Mutating a nanobody against a lipocalin-like protein

The target was a lipocalin-like domain-containing protein from Cyclobacteriaceae.

Target sequence: MNRLPLFILILGLFSCNLDGNETSPSTNISVAELTEDLVQNSGLRVVQFIEDGVDETSDYTGFIFNFSTDGRVTATRNDQVVSGTYRVFRDDGETELAMIFPANSVLNEFTDDWYFRGKTNNRITFEDDDPDDDLDRIVFEY

Starting nanobody, numbered sequentially along the chain: DVQLQASGGGSVQAGGSLRLSCVASQNILIFIRLGWYRQVPGSQRERVALILLDTIKYAGSVEGRFTISRDNAKNSIYLQMNNLKPEDSAVYYCRARSGKSYWGQGTQVTVSS

Structure prediction before any mutation:
Amino acid sequence: MNRLPLFILILGLFSCNLDGNETSPSTNISVAELTEDLVQNSGLRVVQFIEDGVDETSDYTGFIFNFSTDGRVTATRNDQVVSGTYRVFRDDGETELAMIFPANSVLNEFTDDWYFRGKTNNRITFEDDDPDDDLDRIVFEY
Amino acid sequence: DVQLQASGGGSVQAGGSLRLSCVASQNILIFIRLGWYRQVPGSQRERVALILLDTIKYAGSVEGRFTISRDNAKNSIYLQMNNLKPEDSAVYYCRARSGKSYWGQGTQVTVSS
């Protein structure tokens, strides 16, 4: 029983091999790789949206996000289409997704620079860096 | 910079009513979210009511008892609270958000049995 920690350290090398199929997020990503993930995994859904530490995901349920190679992003719900723009860039060692949606749309809350925090095989996590408040987070699922 | 001033709290017997007001220092039409939140000491702040553009949402615990509204000419949002219960006792905060959140300082509501 108490030998499991030592055995787990040895198996930790096998767990590194399993990370290729695991949900553990990667905190480093290139601009090209993140852009490709967004564009090629068209049909992204919002599965978490946290704003000032409050889970507001239900306000955005049903929106489907599509990122295009030309810098356009659309969010579609029940035949409603909200069009915006995006870019992916590096700043201060972080890879960021900037999105701009019309100020008079429900998607204006997505207008920001969003810091990449990790991805799994079907999820991409972003956070807005506001040190004085609770967490702002978007999780896309594809 | 936007300032929000909440008022209208007070003490009331259960079954009573209060109307909260929140006045913004700017035109409230620029905000995507206008809402009321409440907090009991030691607990997380809870959303009570929200105007999200043309959609209104309420917490289930205030179903049919609370009404959020706005008066754009007065740069104000309101919370009409009817049939108040002791569990509604909290500090109530108004919020306005479009990309950034602005919070009022809060107004105390105390409901006694």

All structures and binding outcomes described here were computed, and none was measured.

Step 1. The mutation p.Gly99Gln changed a CDR3 glycine that only grazed the target's Asn108 and Glu109. According to the prediction, the variant bound far better than the starting design, and it became the running best. Gln99 itself made no lasting contact, but the binder's Arg95 gained a salt bridge to Glu109 and its Ser98 a backbone hydrogen bond to Asn108, while some packing elsewhere was lost. Replacing a flexible glycine may have steadied the loop.

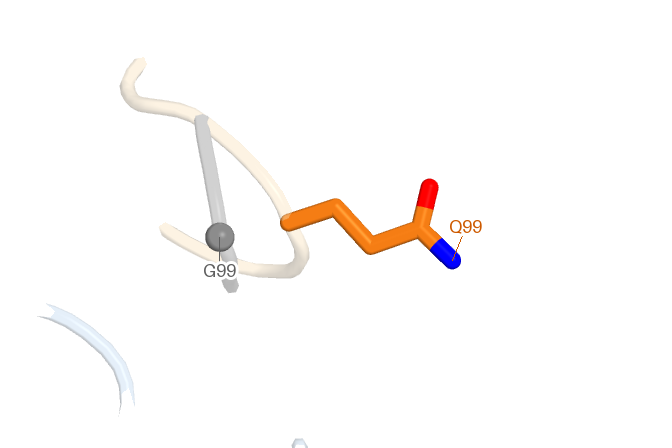
The site of p.Gly99Gln, with the old binder laid onto the new pose and the old residue in gray and the new in orange; target residues, blue in these close-ups, are too distant to appear here. Only one of the repeated predictions is pictured each time, with dashes for its possible hydrogen bonds; the text goes by what most predictions agree on, which may be fewer bonds.

Step 2. Next, p.Leu50Phe in CDR2 was paired with p.Arg95Met in CDR3. Leu50 had brushed the target's Asp59, and Arg95 had formed salt bridges with its Glu56 and Glu109. The predicted effect was much weaker binding, and the pair was dropped. Phe50 packed against Asp59, but Met95 found no steady partner, and the binder's Arg97 lost its salt bridge to Glu51. Removing a positive charge from among acidic residues was the plausible cause, though the mutations were not separated.

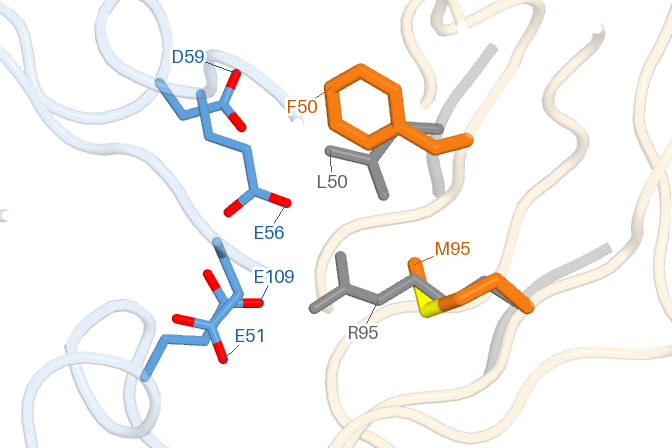
The p.Leu50Phe and p.Arg95Met mutations with the target's Glu51, Glu56, Asp59 and Glu109.

Step 3. In CDR1, p.Ile32Val trimmed a side chain that rested against the target's Asn104 and Asn108. Predicted affinity held about level, so the running best stayed as it was. Valine kept the same contacts, suggesting that isoleucine's extra carbon contributed little.

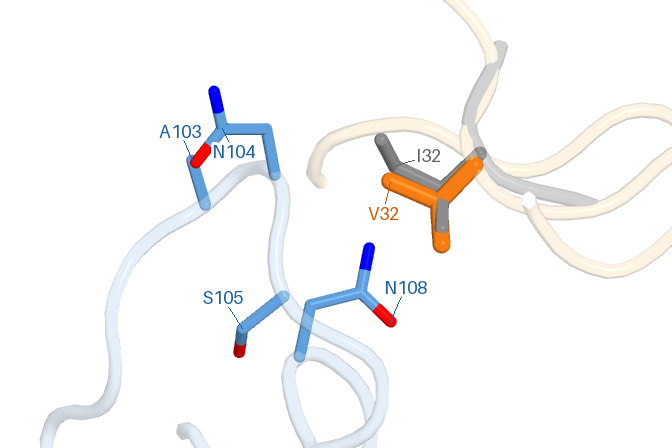
The p.Ile32Val mutation beside the target's Ala103, Asn104, Ser105 and Asn108.

Step 4. The mutation p.Lys57Ile replaced a CDR2 lysine that formed a salt bridge with the target's Asp59. For modelled binding, this was harmful, and lysine was retained. Ile57 hardly reached Asp59, and a shorter, uncharged side chain presumably had nothing to offer in place of the ion pair.

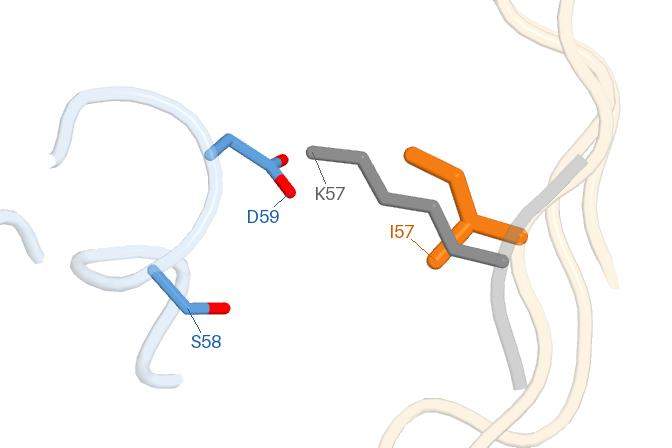
The p.Lys57Ile mutation with the target's Ser58 and Asp59.

Step 5. This step combined p.Ile32Gln in CDR1 with p.Leu53Tyr in CDR2. Ile32 had lain against the target's Asn104 and Asn108, and Leu53 against its Val106. With both mutations, the binder was expected to bind far less avidly, and neither was kept. Yet Gln32 hydrogen-bonded to Asn108, and Tyr53 bonded to the backbone of Asn104 and Ser105 while still touching Val106. These contacts did not explain the loss. Polar groups must shed water to form such bonds, which may have been a poor trade for nonpolar packing.

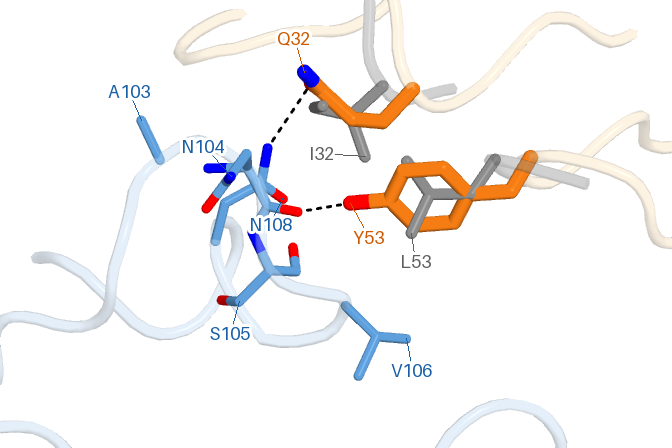
The p.Ile32Gln and p.Leu53Tyr mutations along the target's Ala103 to Val106 and Asn108.

Step 6. With p.Leu50Tyr, an aromatic residue replaced the CDR2 leucine that just skimmed the target's Asp59. The variant was predicted to bind better than the running best and took its place. Tyr50 both packed against Asp59 and hydrogen-bonded to it. The binder's framework residue Arg47 also gained packing with Val54 and Glu56 and a hydrogen bond to Ser58. Tyrosine probably suited the site because its ring supplied contact surface and its hydroxyl a donor for the carboxylate.

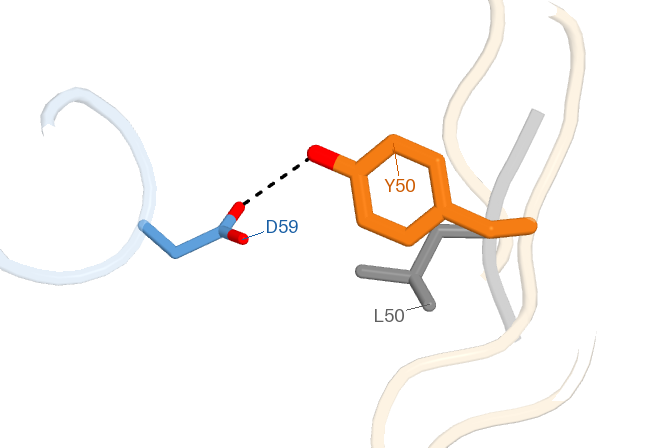
The p.Leu50Tyr mutation next to the target's Asp59.

Step 7. Two conservative mutations came together, p.Leu53Ile in CDR2 and p.Ser101Thr in CDR3. Leu53 had touched the target's Val106, and Ser101 had hydrogen-bonded to its Glu51. The computed result was neither stronger nor weaker binding, and the pair was not adopted. Both contacts survived, probably because one side chain remained aliphatic and the other kept a hydroxyl.

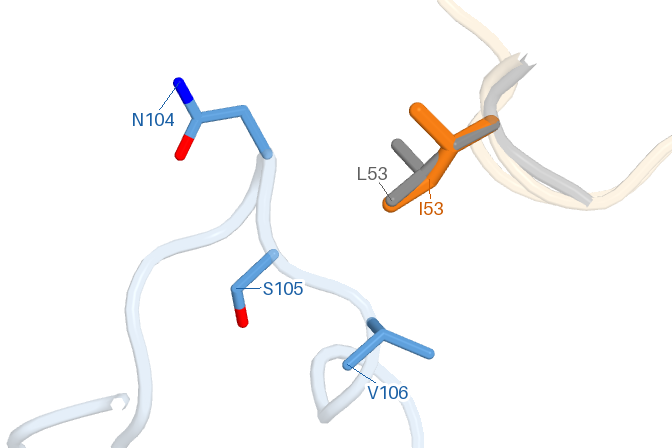
The p.Leu53Ile mutation with the target's Asn104, Ser105 and Val106.

Step 8. The mutation p.Ser98Lys put a positive charge in CDR3, where serine had made a backbone hydrogen bond to the target's Asn108. As a result, computed affinity decreased, and serine stayed. Lys98 made only glancing contact with Asn108, and the binder's Arg95 lost its salt bridge to Glu109. The added charge found no acidic partner and may have disturbed the nearby arginine.

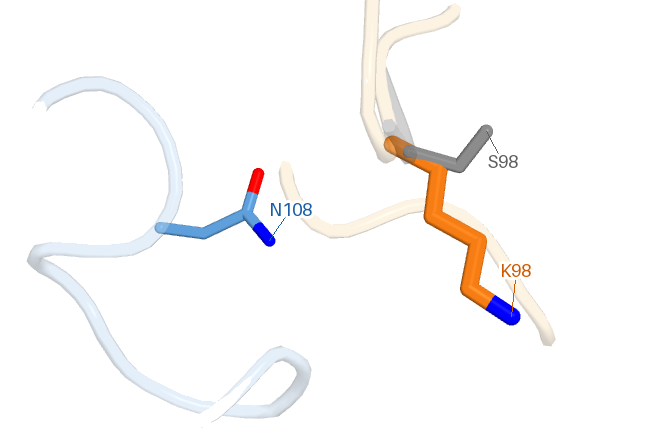
The p.Ser98Lys mutation near the target's Asn108.

Step 9. The same serine, with its backbone bond to Asn108, was changed by p.Ser98Leu. For predicted binding, this was inconsequential, and it was not carried forward. Leu98 also gave up the hydrogen bond, but Arg95 kept its salt bridge. That suggested lysine's penalty came from its charge or its effect on Arg95, more than from the missing bond.

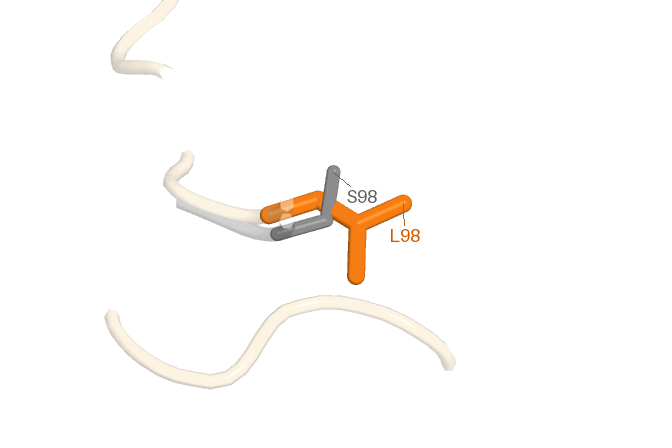
The p.Ser98Leu mutation, with no target residue near enough to draw.

Step 10. Then p.Ser98Ala removed the hydroxyl from that serine beside the target's Asn108. In the model, the binder bound about as avidly as before, leaving the running best unchanged. Ala98 scarcely met Asn108, so the hydrogen bond again looked dispensable. The position seemed to tolerate uncharged side chains of quite different sizes.

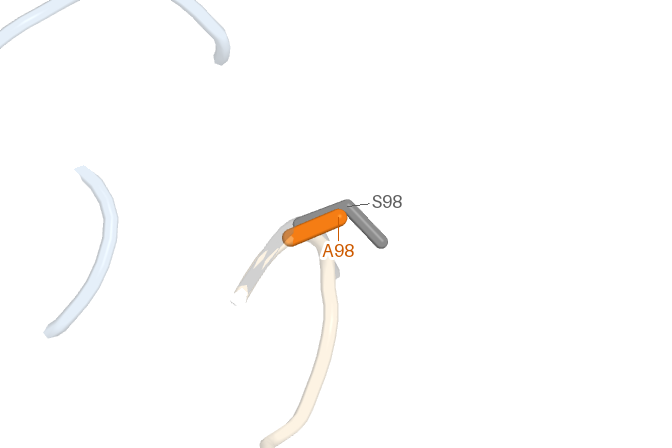
The p.Ser98Ala mutation, with no target residue within drawing distance.

Step 11. The mutation p.Arg95Phe replaced the CDR3 arginine, which by then formed salt bridges with the target's Glu51, Glu56 and Glu109. According to the prediction, the variant bound worse than the running best, and it was discarded. Phe95 held no stable contact, although the binder's Ser101 picked up a hydrogen bond to Asp52. Like methionine in step 2, phenylalanine could not pair with carboxylates, which pointed to a need for positive charge here.

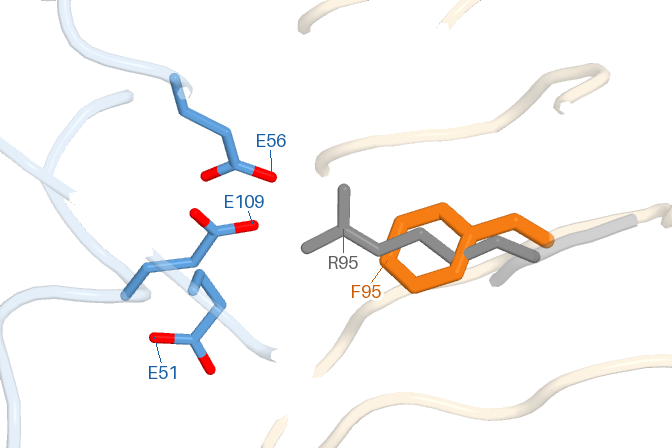
The p.Arg95Phe mutation with the target's Glu51, Glu56 and Glu109.

Step 12. In CDR1, p.Leu29Asp was combined with p.Ile32Val. Leu29 had no persistent contact with the target, while Ile32 leaned on its Asn104 and Asn108. The predicted effect was stronger binding, and both mutations entered the running best. Asp29 also stayed clear of the target, Val32 kept only the Asn108 contact, and the binder's Leu53 gained packing with Ser105. The contacts offered no clear explanation. Valine alone had made little difference in step 3, hinting at an indirect role for Asp29, but that was on an earlier design and Asp29 was never tried alone.

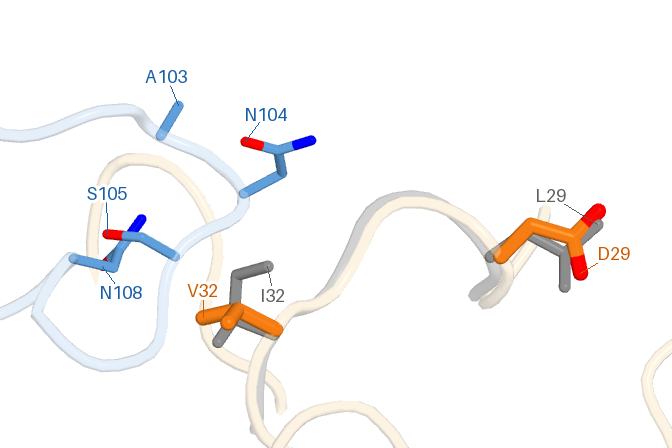
The p.Ile32Val and p.Leu29Asp mutations, with the target's Ala103, Asn104, Ser105 and Asn108.

Step 13. Glycines came in through p.Arg33Gly in CDR1 and p.Gln99Gly in CDR3. Arg33 had formed salt bridges with the target's Glu56, Asp59 and Glu109 and a hydrogen bond with its Tyr60, whereas Gln99 had no regular partner. Predicted affinity fell sharply, and the pair was rejected. The binder could no longer be placed reliably on the target. Either mutation could have contributed, since one erased a charged network and the other reversed step 1.

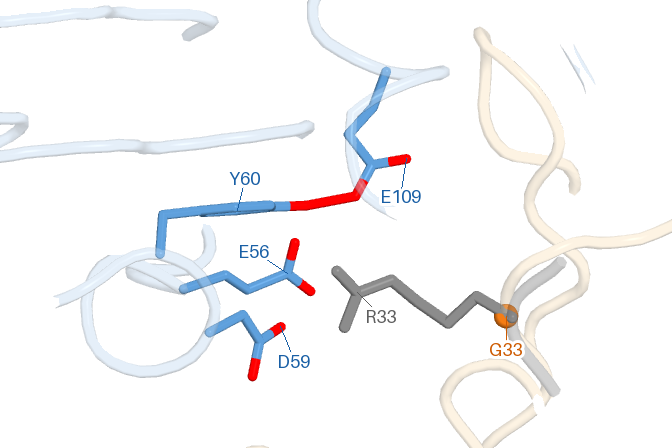
The p.Arg33Gly mutation with the target's Glu56, Asp59, Tyr60 and Glu109.

Step 14. The mutation p.Arg97Asn changed a CDR3 arginine that formed a salt bridge with the target's Glu51, hydrogen-bonded to Asn108 and lay against Glu109. It was detrimental to computed binding, so arginine remained. Asn97 hydrogen-bonded to Asn108 and Glu109 and still packed against the latter, but the salt bridge was gone. The binder's Arg45 also lost contact with Val54, and its Arg47 with the Asp55 backbone. Neutral hydrogen bonds apparently could not replace arginine's charge and reach.

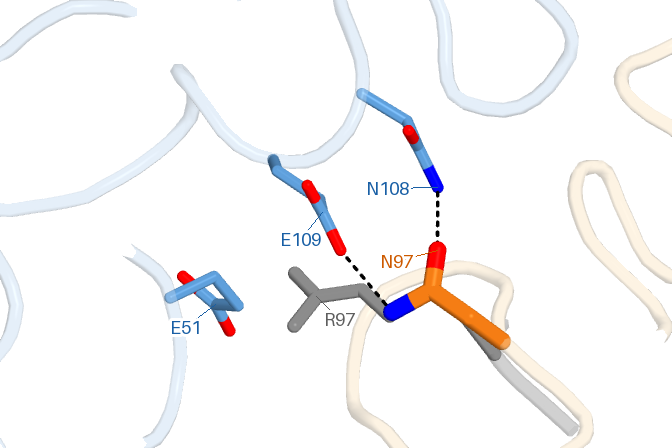
The p.Arg97Asn mutation with the target's Glu51, Asn108 and Glu109.

Step 15. Here p.Arg33Thr in CDR1 accompanied p.Leu52Met in CDR2. Arg33 had engaged the target's Glu56, Asp59, Tyr60 and Glu109, and Leu52 had sat against its Asp59 and Val106. The modelled binder bound much less avidly, and both mutations were set aside. Thr33 only grazed Glu109, and Met52 kept Asp59 but lost Val106. New salt bridges from the binder's Arg95 to Glu51 and Arg97 to Glu109 evidently did not compensate. Losing Arg33 was the likelier cause, though methionine may have added to it.

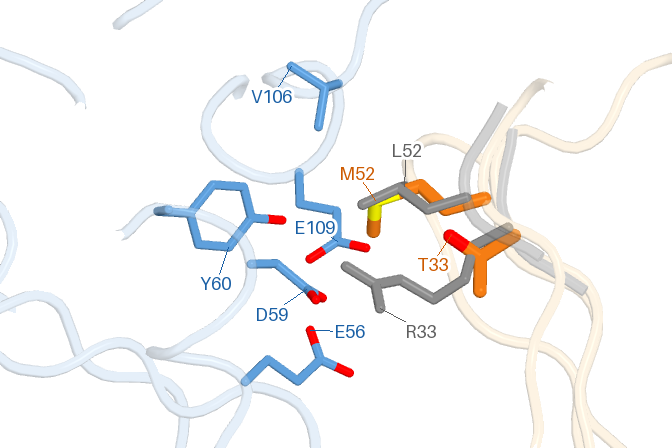
The p.Arg33Thr and p.Leu52Met mutations with the target's Glu56, Asp59, Tyr60, Val106 and Glu109.

Step 16. On its own, p.Arg33Met exchanged that arginine, with its salt bridges and its bond to the target's Tyr60, for a long, uncharged side chain. The variant was predicted to bind far worse than the running best and was not kept. No trustworthy bound arrangement emerged. Together with the glycine and threonine variants, this suggested that the site depended on arginine's charged, hydrogen-bonding tip, and that length alone was not enough.

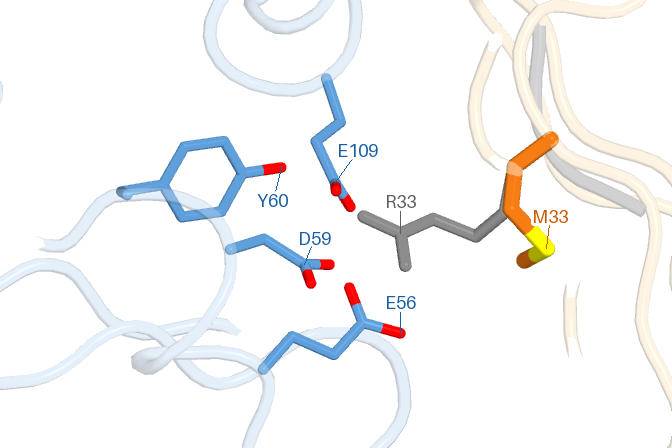
The p.Arg33Met mutation with the target's Glu56, Asp59, Tyr60 and Glu109.

The best design overall came from step 12 and carried p.Leu29Asp, p.Ile32Val, p.Leu50Tyr and p.Gly99Gln. It was predicted to bind far better than the starting nanobody, with a confidently modelled interface.

Final sequence: DVQLQASGGGSVQAGGSLRLSCVASQNIDIFVRLGWYRQVPGSQRERVAYILLDTIKYAGSVEGRFTISRDNAKNSIYLQMNNLKPEDSAVYYCRARSQKSYWGQGTQVTVSS

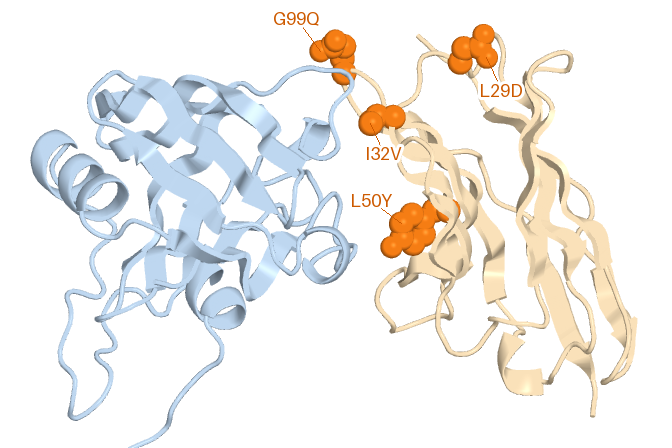
The final complex, with the target in pale blue, the binder in pale orange and the side chains that differ from the start as orange spheres.

Above all, the predictions favored positive charges placed against the target's acidic residues. The binder's Arg33 mattered most, pairing with Glu56, Asp59 and Glu109. Arg95 served Glu56 and Glu109, Arg97 reached Glu51, and Lys57 paired with Asp59. The binder's framework residues Tyr37, Arg45, Arg47 and Trp103 gathered around the target's Val54, though none was mutated.

Around this charged core, the predictions favored tyrosine at binder position 50 to hydrogen-bond with Asp59, and aliphatic side chains at 32, 52 and 53 to lie along the target's stretch from Ser105 to Asn108. Away from direct contact, they preferred glutamine to glycine at 99, and Asp29 in combination with Val32. They argued against neutral replacements at 33, 57, 95 and 97, against Gln32 and Tyr53 together, and against lysine at 98, where an extra charge had no partner.